The target was a type II toxin-antitoxin system VapC family toxin.

Target sequence: MKKLYVDTNVFLRFLLQDNIKQAKVAEKNFILAKDEKVKIVIVSEVIPELVYVLSGVYKLSRVNIAKYIENIVKTIYLNVEQRDVWIKVMSIYPQVNFDVVDIFLAVKAKEENGEVLSFDKDFEKLEKHLSI

Starting nanobody, numbered sequentially rather than by an antibody scheme: QVQLQESGGGLVQAGGSLRLSCAASGRTSSLRRMGWFRQAPGKEREFVATVRLLFNIIVYADFVKGRFTLSRDNAKNMVYLQMNSLKPEDTAVYYCGASDEISSDEGPESVDYWGQGTQVTVSS

The predicted pose of the binder on its target:
């Protein structure tokens, strides 16, 4: 089965539909993955890049960003690296003001019974939010 | 061919709630979007909310401001619009629309299949 590694722009064209030709190409390949004709791989680095572009360039709210990315990472026919970590990160993202990478670091450390080394005094507030 | 059937419209007091339903039948596997549009008397039909079926991406018109929620039941080919905090200006015929192609905007020009519409009337 053919493997496709999808970059951030492919998701942006499909989500925003600001270039219809490229959005249709993206959609075609996502349908092929749903039909098991190709294997789509999303490397973990694509997720924070997508967050930064949606936030910084397109000015989407944290709530809307979380909804879009959560839907992508929950899509079973996409092969998402560290899917469960990213699902948890997106559940937290709209509730706090921390950078997406800081949230990922805290979630990853907690899932693996590790500790975060950080010089950010506010990091303890993030860790308390994850406490349950 | 795809057929769309709306239900759930009616008369409600300002501040009240209604839930609209849209059932899709026929060749629904080709659909890319489903959603809700509305047309007030003397006005053009306008986008309210749509779902892009591939990733369940939901888009709302700005005037919704969190008052309406679109959801779907994929097993039953159903799309719902929960309308809360209704205002008199929400009075319109509400149409279910569906498309088997993507488009550059969410407007009614991108819709391939229309339902018959259901009247929503909000009294003050």
């Amino acid at each position: 089965m053919k493997k496709l590694y999808v970059d951030t722009n492919v998701f942006l064209r499909f989500l925003l539909q600001d270039n219809i030709k490229q959005a249709k190409v993206a959609e075609k390949n996502f349908i092929l993955a749903k039909d098991e004709k190709v294997k789509i791989v999303i490397v973990s680095e694509v997720i924070p890049e997508l967050v930064y572009v949606l936030s910084g360039v397109y000015k989407l709210s944290r709530v809307n960003i979380a909804k879009y990315i959560e839907n992508i990472v929950k899509t079973i026919y996409l092969n998402v690296e560290q899917r469960d970590v990213w699902i948890k990160v997106m559940s937290i993202y709209p509730q706090v003001n921390f950078d997406v990478v800081d949230i990922f670091l805290a979630v990853k450390a907690k899932e693996e019974n590790g500790e975060v080394l950080s010089f950010d005094k506010d990091f303890e507030k993030l860790e308390k939010h994850l406490s349950i | 061919q795809v057929q769309l059937q709306e239900s759930g419209g009616g008369l409600v007091q300002a501040g009240g709630s209604l839930r609209l339903s849209c059932a899709a039948s026929g060749r629904t596997s080709s659909l890319r979007r489903m959603g809700w549009f509305r047309q007030a008397p003397g006005k053009e039909r306008e986008f309210v909310a749509t779902v892009r079926l591939l990733f369940n991406i939901i888009v709302y018109a700005d005037f919704v401001k969190g008052r309406f929620t679109l959801s779907r039941d994929n097993a039953k080919n159903m799309v719902y619009l929960q309308m809360n905090s209704l205002k008199p200006e929400d009075t319109a015929v509400y149409y279910c629309g569906a498309s088997d192609e993507i488009s550059s905007d969410e407007g009614p020009e991108s819709v391939d299949y229309w339902g018959q519409g259901t009247q929503v009337t909000v009294s003050s």

All structures and binding changes were computed, and none was checked by measurement.

## Variant 1

For the binder carrying R32H/L54I, predicted association was favored over the starting design, which could not be placed reliably on the target. H32 in CDR1 now hydrogen-bonded to target E27, while I54 in CDR2 lay against target F14, F30 and I31, a nonpolar patch suited to a branched hydrocarbon side chain. Both edits were carried forward, their separate contributions unknown.

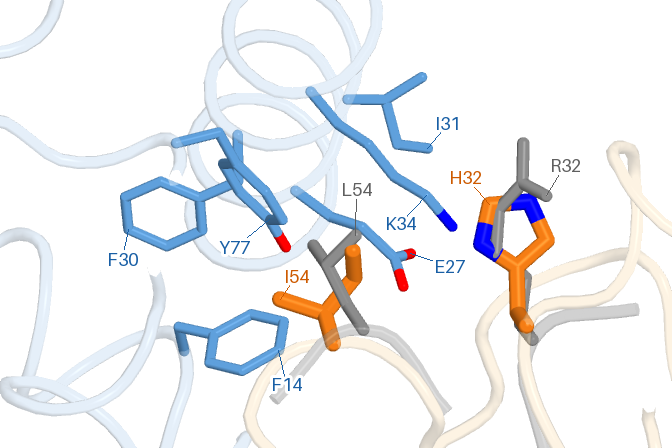
R32H/L54I near target F14, E27, F30 and I31, with old side chains gray, new ones orange and target residues blue. The close-ups each come from a single predicted structure, whose polar contacts are dashed; the discussion ignores those that don't recur across predictions.

## Variant 2

After I102P/S103D in CDR3, the binder showed about the same predicted affinity as the best design so far. P102 kept isoleucine's contacts with target A23, K24 and E27 but lost Q17. D103 made a backbone hydrogen bond to target Q17, which serine had only grazed, and binder E101 reached target K24. Gains and losses may have canceled; neither edit was kept.

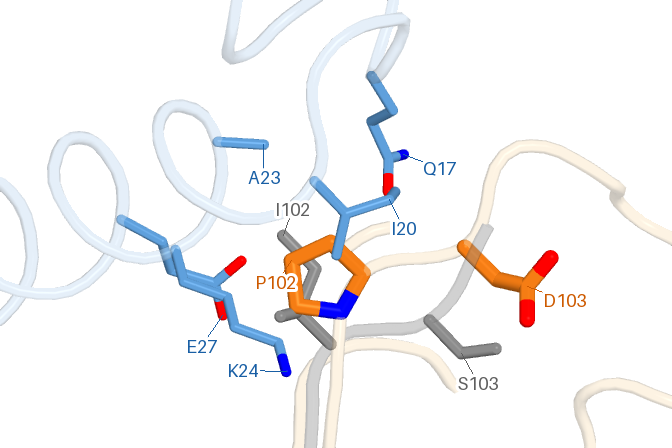
I102P/S103D beside target Q17, A23, K24 and E27.

## Variant 3

With R52I/I102H present, the binder's predicted hold loosened greatly, and no reliable binding mode remained. R52 in CDR2 had hydrogen-bonded to the backbone of target F14 and L15, which an isoleucine side chain cannot do. Histidine also put a polar ring where I102 had rested against target A23 and its neighbors. Either edit could have been responsible.

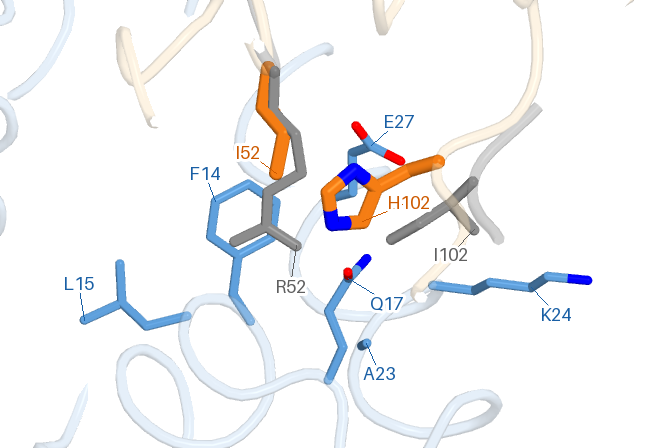
R52I/I102H laid onto the earlier design's pose, near target F14, L15, A23 and K24.

## Variant 4

With R52S/I57V, the modelled complex seemed far more loosely bound, and its arrangement became uncertain. Serine was probably too short to reach the target backbone as R52 had. Valine also trimmed a carbon from I57, the CDR2 residue that had covered target L15 and Y68.

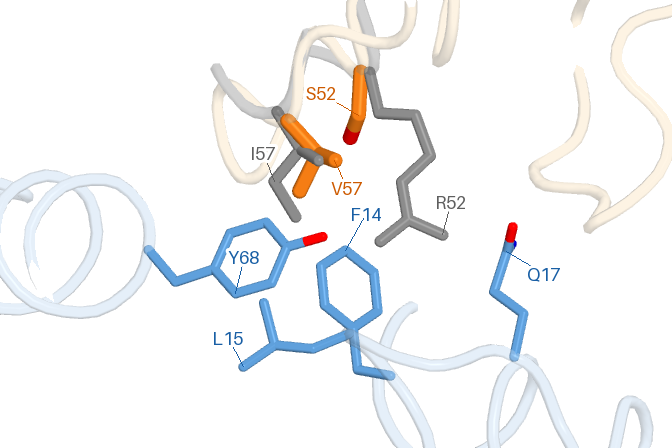
R52S/I57V laid onto the earlier design's pose, near target F14, L15 and Y68.

## Variant 5

For the binder carrying R52Y/I57Y, predicted association was strongly disfavored relative to the best design so far, with no dependable placement. Tyrosine can donate a hydrogen bond, but its rigid ring may have been unable to follow arginine's route to the target backbone. The second ring may have crowded target L15 and Y68, where I57 had fitted.

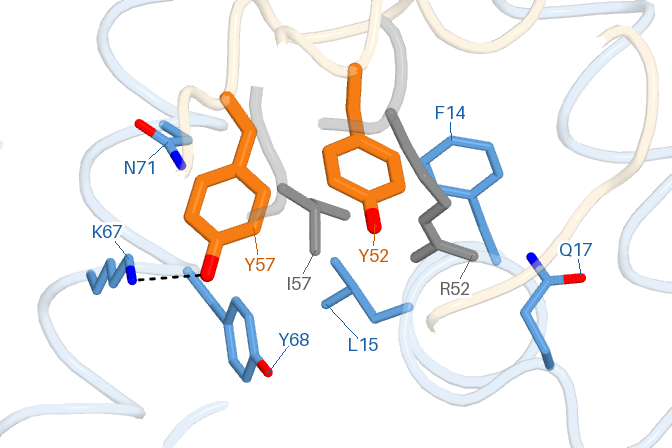
R52Y/I57Y near target F14, L15, Q17 and Y68.

## Variant 6

After I54Y/I102Q, the binder showed a large loss in predicted affinity and could no longer be positioned with confidence. I54 had met target F14, F30 and I31, and I102 had lain along target A23, K24 and E27. Both replacements added polar groups, suggesting that at least one site preferred an aliphatic side chain.

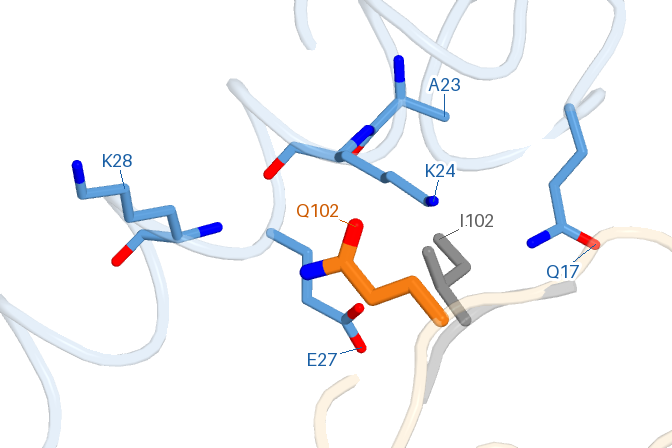
I102Q laid onto the earlier design's pose, near target A23, K24 and E27.

## Variant 7

With L31I/I102L/E106Y/E109S present, the predicted hold tightened. L102 retained isoleucine's contacts and added target I20, perhaps because leucine branches farther from the backbone. Y106 in CDR3 hydrogen-bonded to target Q17, which glutamate had only brushed. Binder positions 31 and 109 made no lasting contact before or after. No edit could be credited alone, and all four entered the best design so far.

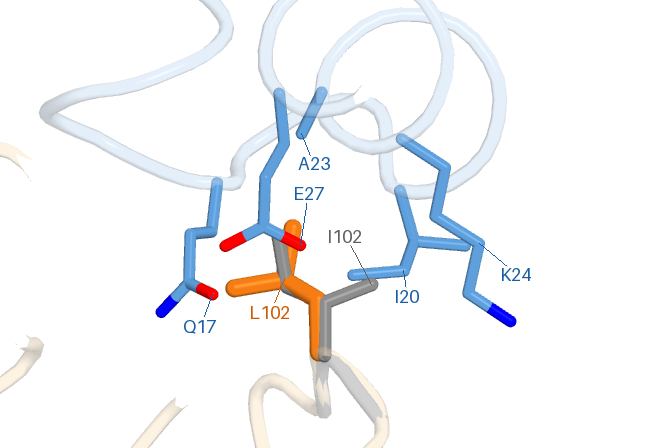
I102L beside target Q17, I20, A23, K24 and E27.

## Variant 8

With H32K/R52Y/N56Q/I57F, the modelled complex seemed much more loosely bound and lacked a trustworthy arrangement. H32 had touched target E27 and I31, and N56 had made a backbone hydrogen bond to target N71. Losing R52's hydrogen bonding while enlarging I57 echoed variant 5, although four simultaneous edits left the cause open.

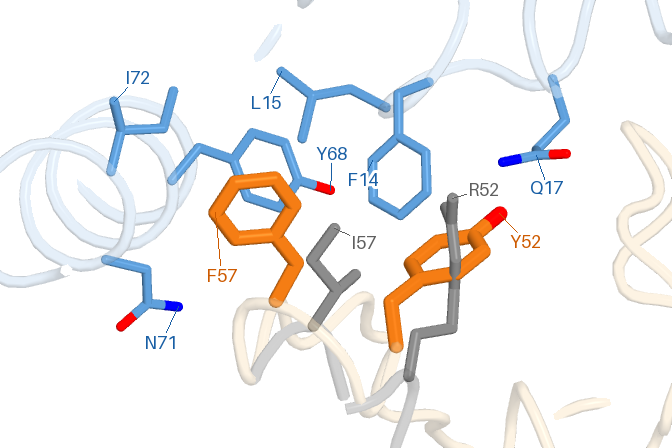
R52Y/I57F near target F14, L15, Y68 and N71.

## Variant 9

For the binder carrying F55V/E101T/S103I/Y106K, predicted association was heavily disfavored, and its position was unresolved. F55 in CDR2 had nestled among target F11, F14, F30, I72, T75 and L78, a largely hydrophobic pocket that valine would probably underfill. Threonine could not reproduce E101's salt bridge to target K24, and the tyrosine that bonded to target Q17 was gone too. S103 had contributed little contact.

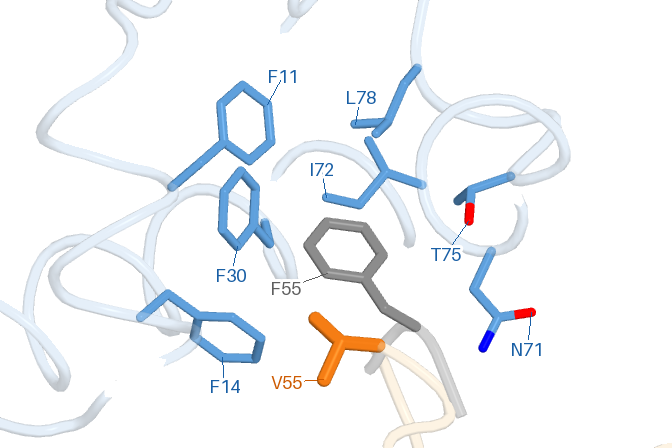
F55V laid onto the earlier design's pose, among target F11, F14, F30, I72 and L78.

## Variant 10

After H32Y/R52H/F55L/E101D, predicted affinity fell sharply, and no credible binding mode emerged. Leucine kept binder position 55 hydrophobic and aspartate kept 101 acidic, but both were smaller and may have fallen short of the pocket and target K24, respectively. Histidine likewise lacked R52's reach, while tyrosine added bulk beside target E27 and I31.

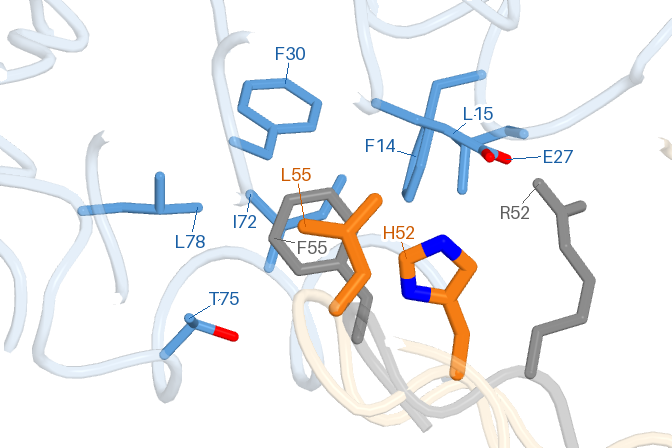
R52H/F55L near target F14, L15, F30 and I72.

## Variant 11

With R52K/I54R/S103P/S104D present, the predicted hold loosened greatly, leaving the binder without a reliable placement. Lysine preserved R52's charge but not its flat, multi-donor guanidinium group. R54 brought a charge to the position that had faced target F14, F30 and I31, a plausible mismatch. The serines had only skimmed target Q17 and I20, though proline could have altered the loop.

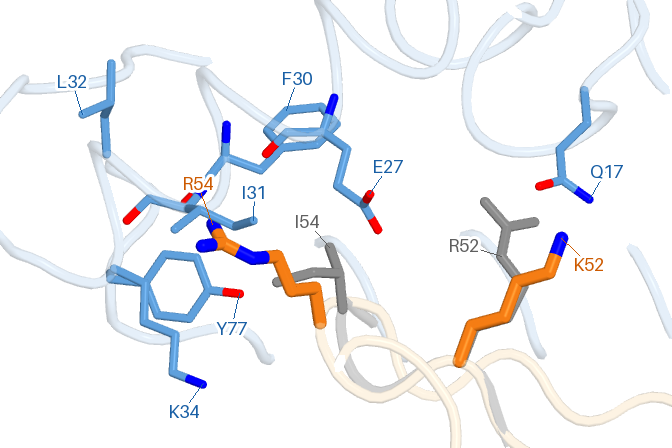
R52K/I54R laid onto the earlier design's pose, near target Q17, F30 and I31.

## Variant 12

With F55M/I57V, the modelled complex seemed more loosely bound. M55 still met target F14, F30, I72 and L78, but lost F11, T75 and the backbone hydrogen bond to N71. V57 lost target L15, and binder E101 lost its salt bridge. New contacts, including binder I54 with target K34 and Y77, apparently did not compensate for the thinner hydrophobic coverage.

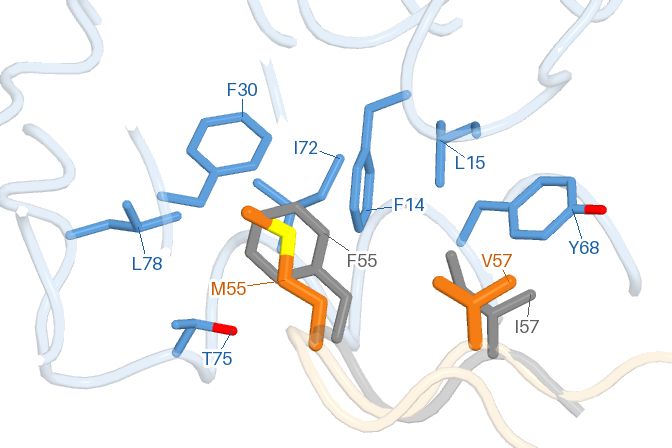
F55M/I57V among target F14, L15, F30, Y68 and I72.

## Variant 13

For the binder carrying R52H/Y106L, predicted association was strongly disfavored, with no convincing docked arrangement. Leucine could not supply Y106's hydrogen bond to target Q17, and histidine was probably too short to replace R52 at the target backbone. Variant 1 had docked without Y106, which made the arginine the likelier cause.

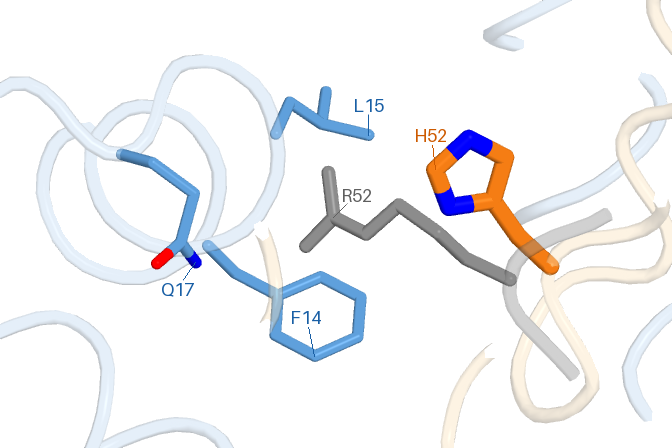
R52H beside target F14, L15 and Q17.

## Variant 14

After H32R/M34I in CDR1, the binder showed a gain in predicted affinity over the best design so far. R32, the starting residue restored, kept histidine's contacts with target E27 and I31 and added a salt bridge to E27. That charge pairing was a plausible explanation, but an indirect effect of M34I remained possible, although neither residue there held a steady target contact. Binder I54 lost touch with target I31. Both edits were carried forward.

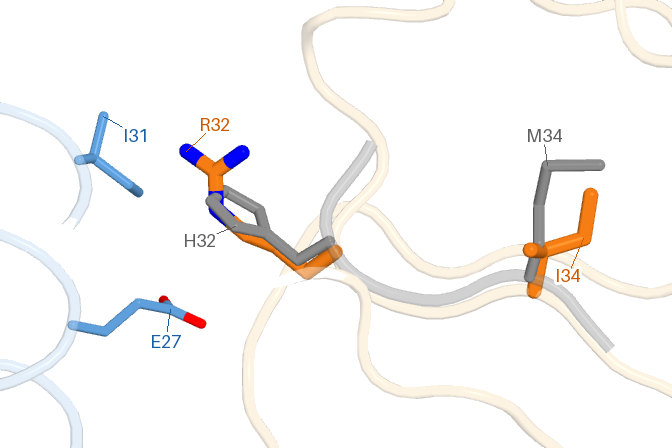
H32R/M34I, shown with target E27 and I31.

## Variant 15

With S104V/Y106A present, the predicted hold loosened. V104 settled against target I20, which serine had only grazed, but A106 lost tyrosine's hydrogen bond to target Q17 and made no lasting contact. Binder R52 and S103 picked up hydrogen bonds to that glutamine, yet apparently did not make up for the tyrosine.

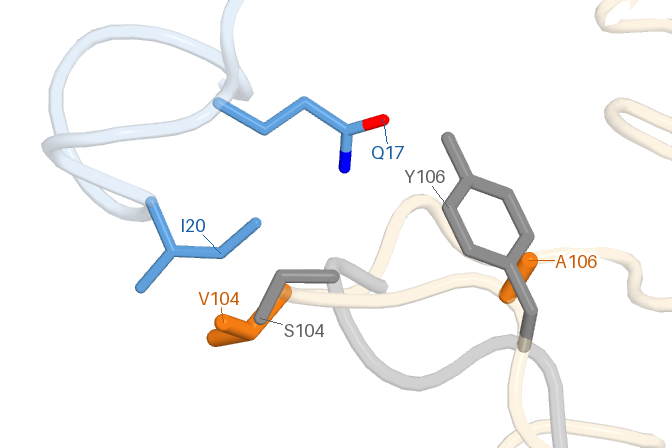
S104V/Y106A beside target Q17 and I20.

## Variant 16

With I54L/S99L/L102I/G107S, the modelled complex seemed far more loosely bound and had no dependable geometry. I54 had contacted target F14 and F30, and L102 the stretch from target Q17 to E27. S99 and G107 had made no steady contact but may have shaped CDR3. Like the starting design, this variant paired R32 with L54 and could not be placed, hinting that isoleucine's shape mattered at 54.

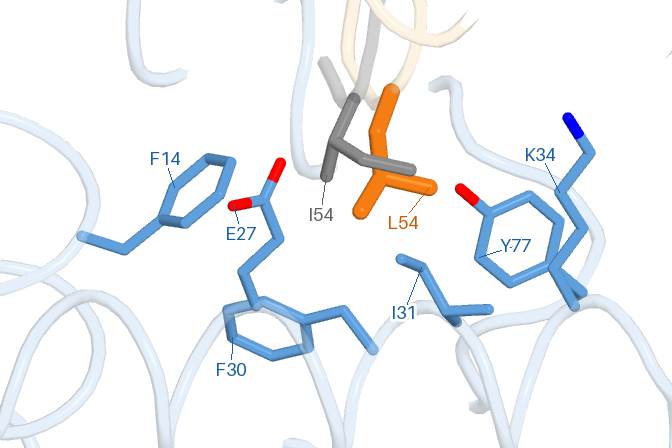
I54L near target F14, F30 and I31.

## Variant 17

For the binder carrying I57V/L102I, predicted association was strongly disfavored, although a binding mode persisted. V57 kept target Y68 but lost F14 and L15, while I102 lost target Q17. Binder R52 gained a hydrogen bond to that glutamine. Reduced coverage fitted the direction of the change but did not fully explain its size.

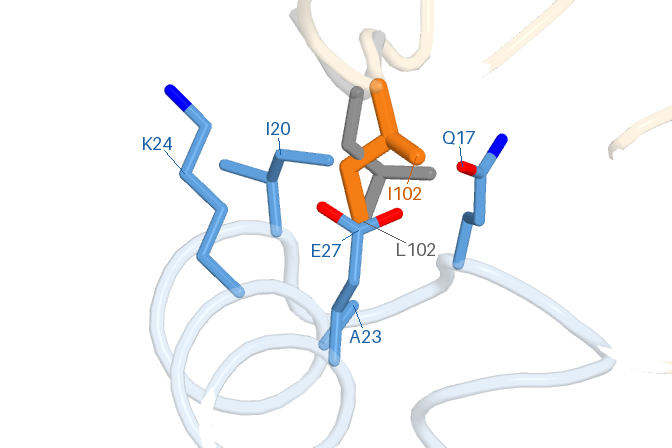
L102I beside target Q17, I20, A23, K24 and E27.

## Variant 18

After L102V/S103T, the binder showed a loss in predicted affinity. The shorter V102 retained target K24 and E27 but lost Q17, I20 and A23, and binder I57 lost target F14. T103 added a backbone hydrogen bond to target Q17, and binder I54 gained target E27 and I31, but these apparently did not offset the losses.

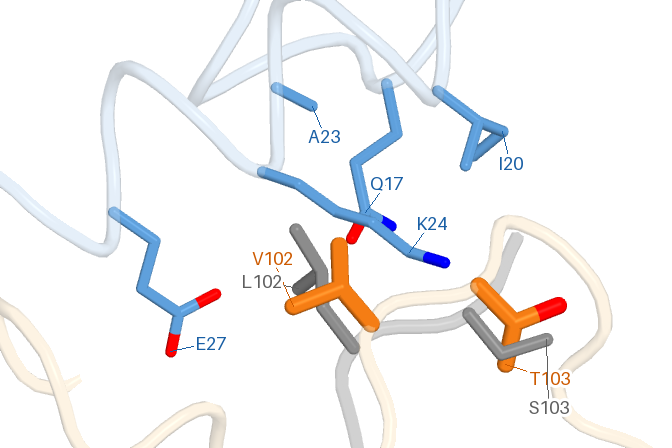
L102V/S103T beside target Q17, I20, A23, K24 and E27.

## Final design

Variant 14 was the best overall, differing from the start by L31I/M34I/L54I/I102L/E106Y/E109S. Its predicted binding was far better than the starting design's, with moderate confidence in the interface.

Final sequence: QVQLQESGGGLVQAGGSLRLSCAASGRTSSIRRIGWFRQAPGKEREFVATVRLIFNIIVYADFVKGRFTLSRDNAKNMVYLQMNSLKPEDTAVYYCGASDELSSDYGPSSVDYWGQGTQVTVSS

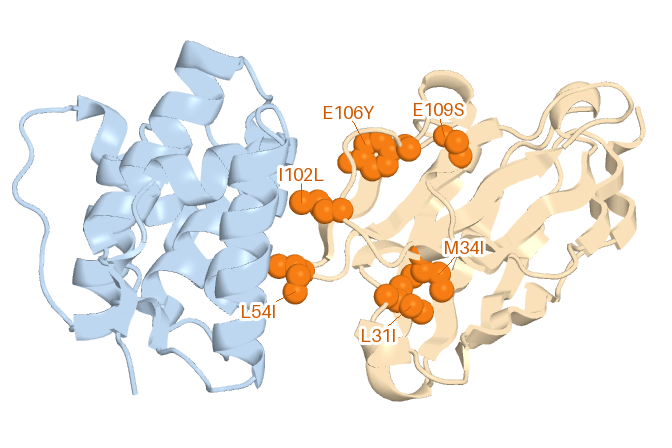
The final complex, with the target pale blue, the binder pale orange and side chains that differ from the start as orange spheres.

The predictions favored a hydrophobic CDR2 core: binder F55 in the pocket lined by target F11, F14, F30, I72, T75 and L78, I54 against target F14 and F30, and I57 over target F14, L15 and Y68. Binder R52 tied this core to the backbone of target F14 and L15, while F55 and N56 made backbone hydrogen bonds to target N71.

Around the core, they favored complementary charges, with binder R32 facing target E27 and binder E101 facing target K24. They also favored leucine at binder position 102, reaching target I20 and A23, and a hydrogen-bonding tyrosine at 106 for target Q17.

The predictions argued against replacing R52, even with lysine, shrinking F55, resizing I57, or moving away from isoleucine at 54. Every variant with such an edit fared worse, although edits always came in combination, so each preference remained an inference.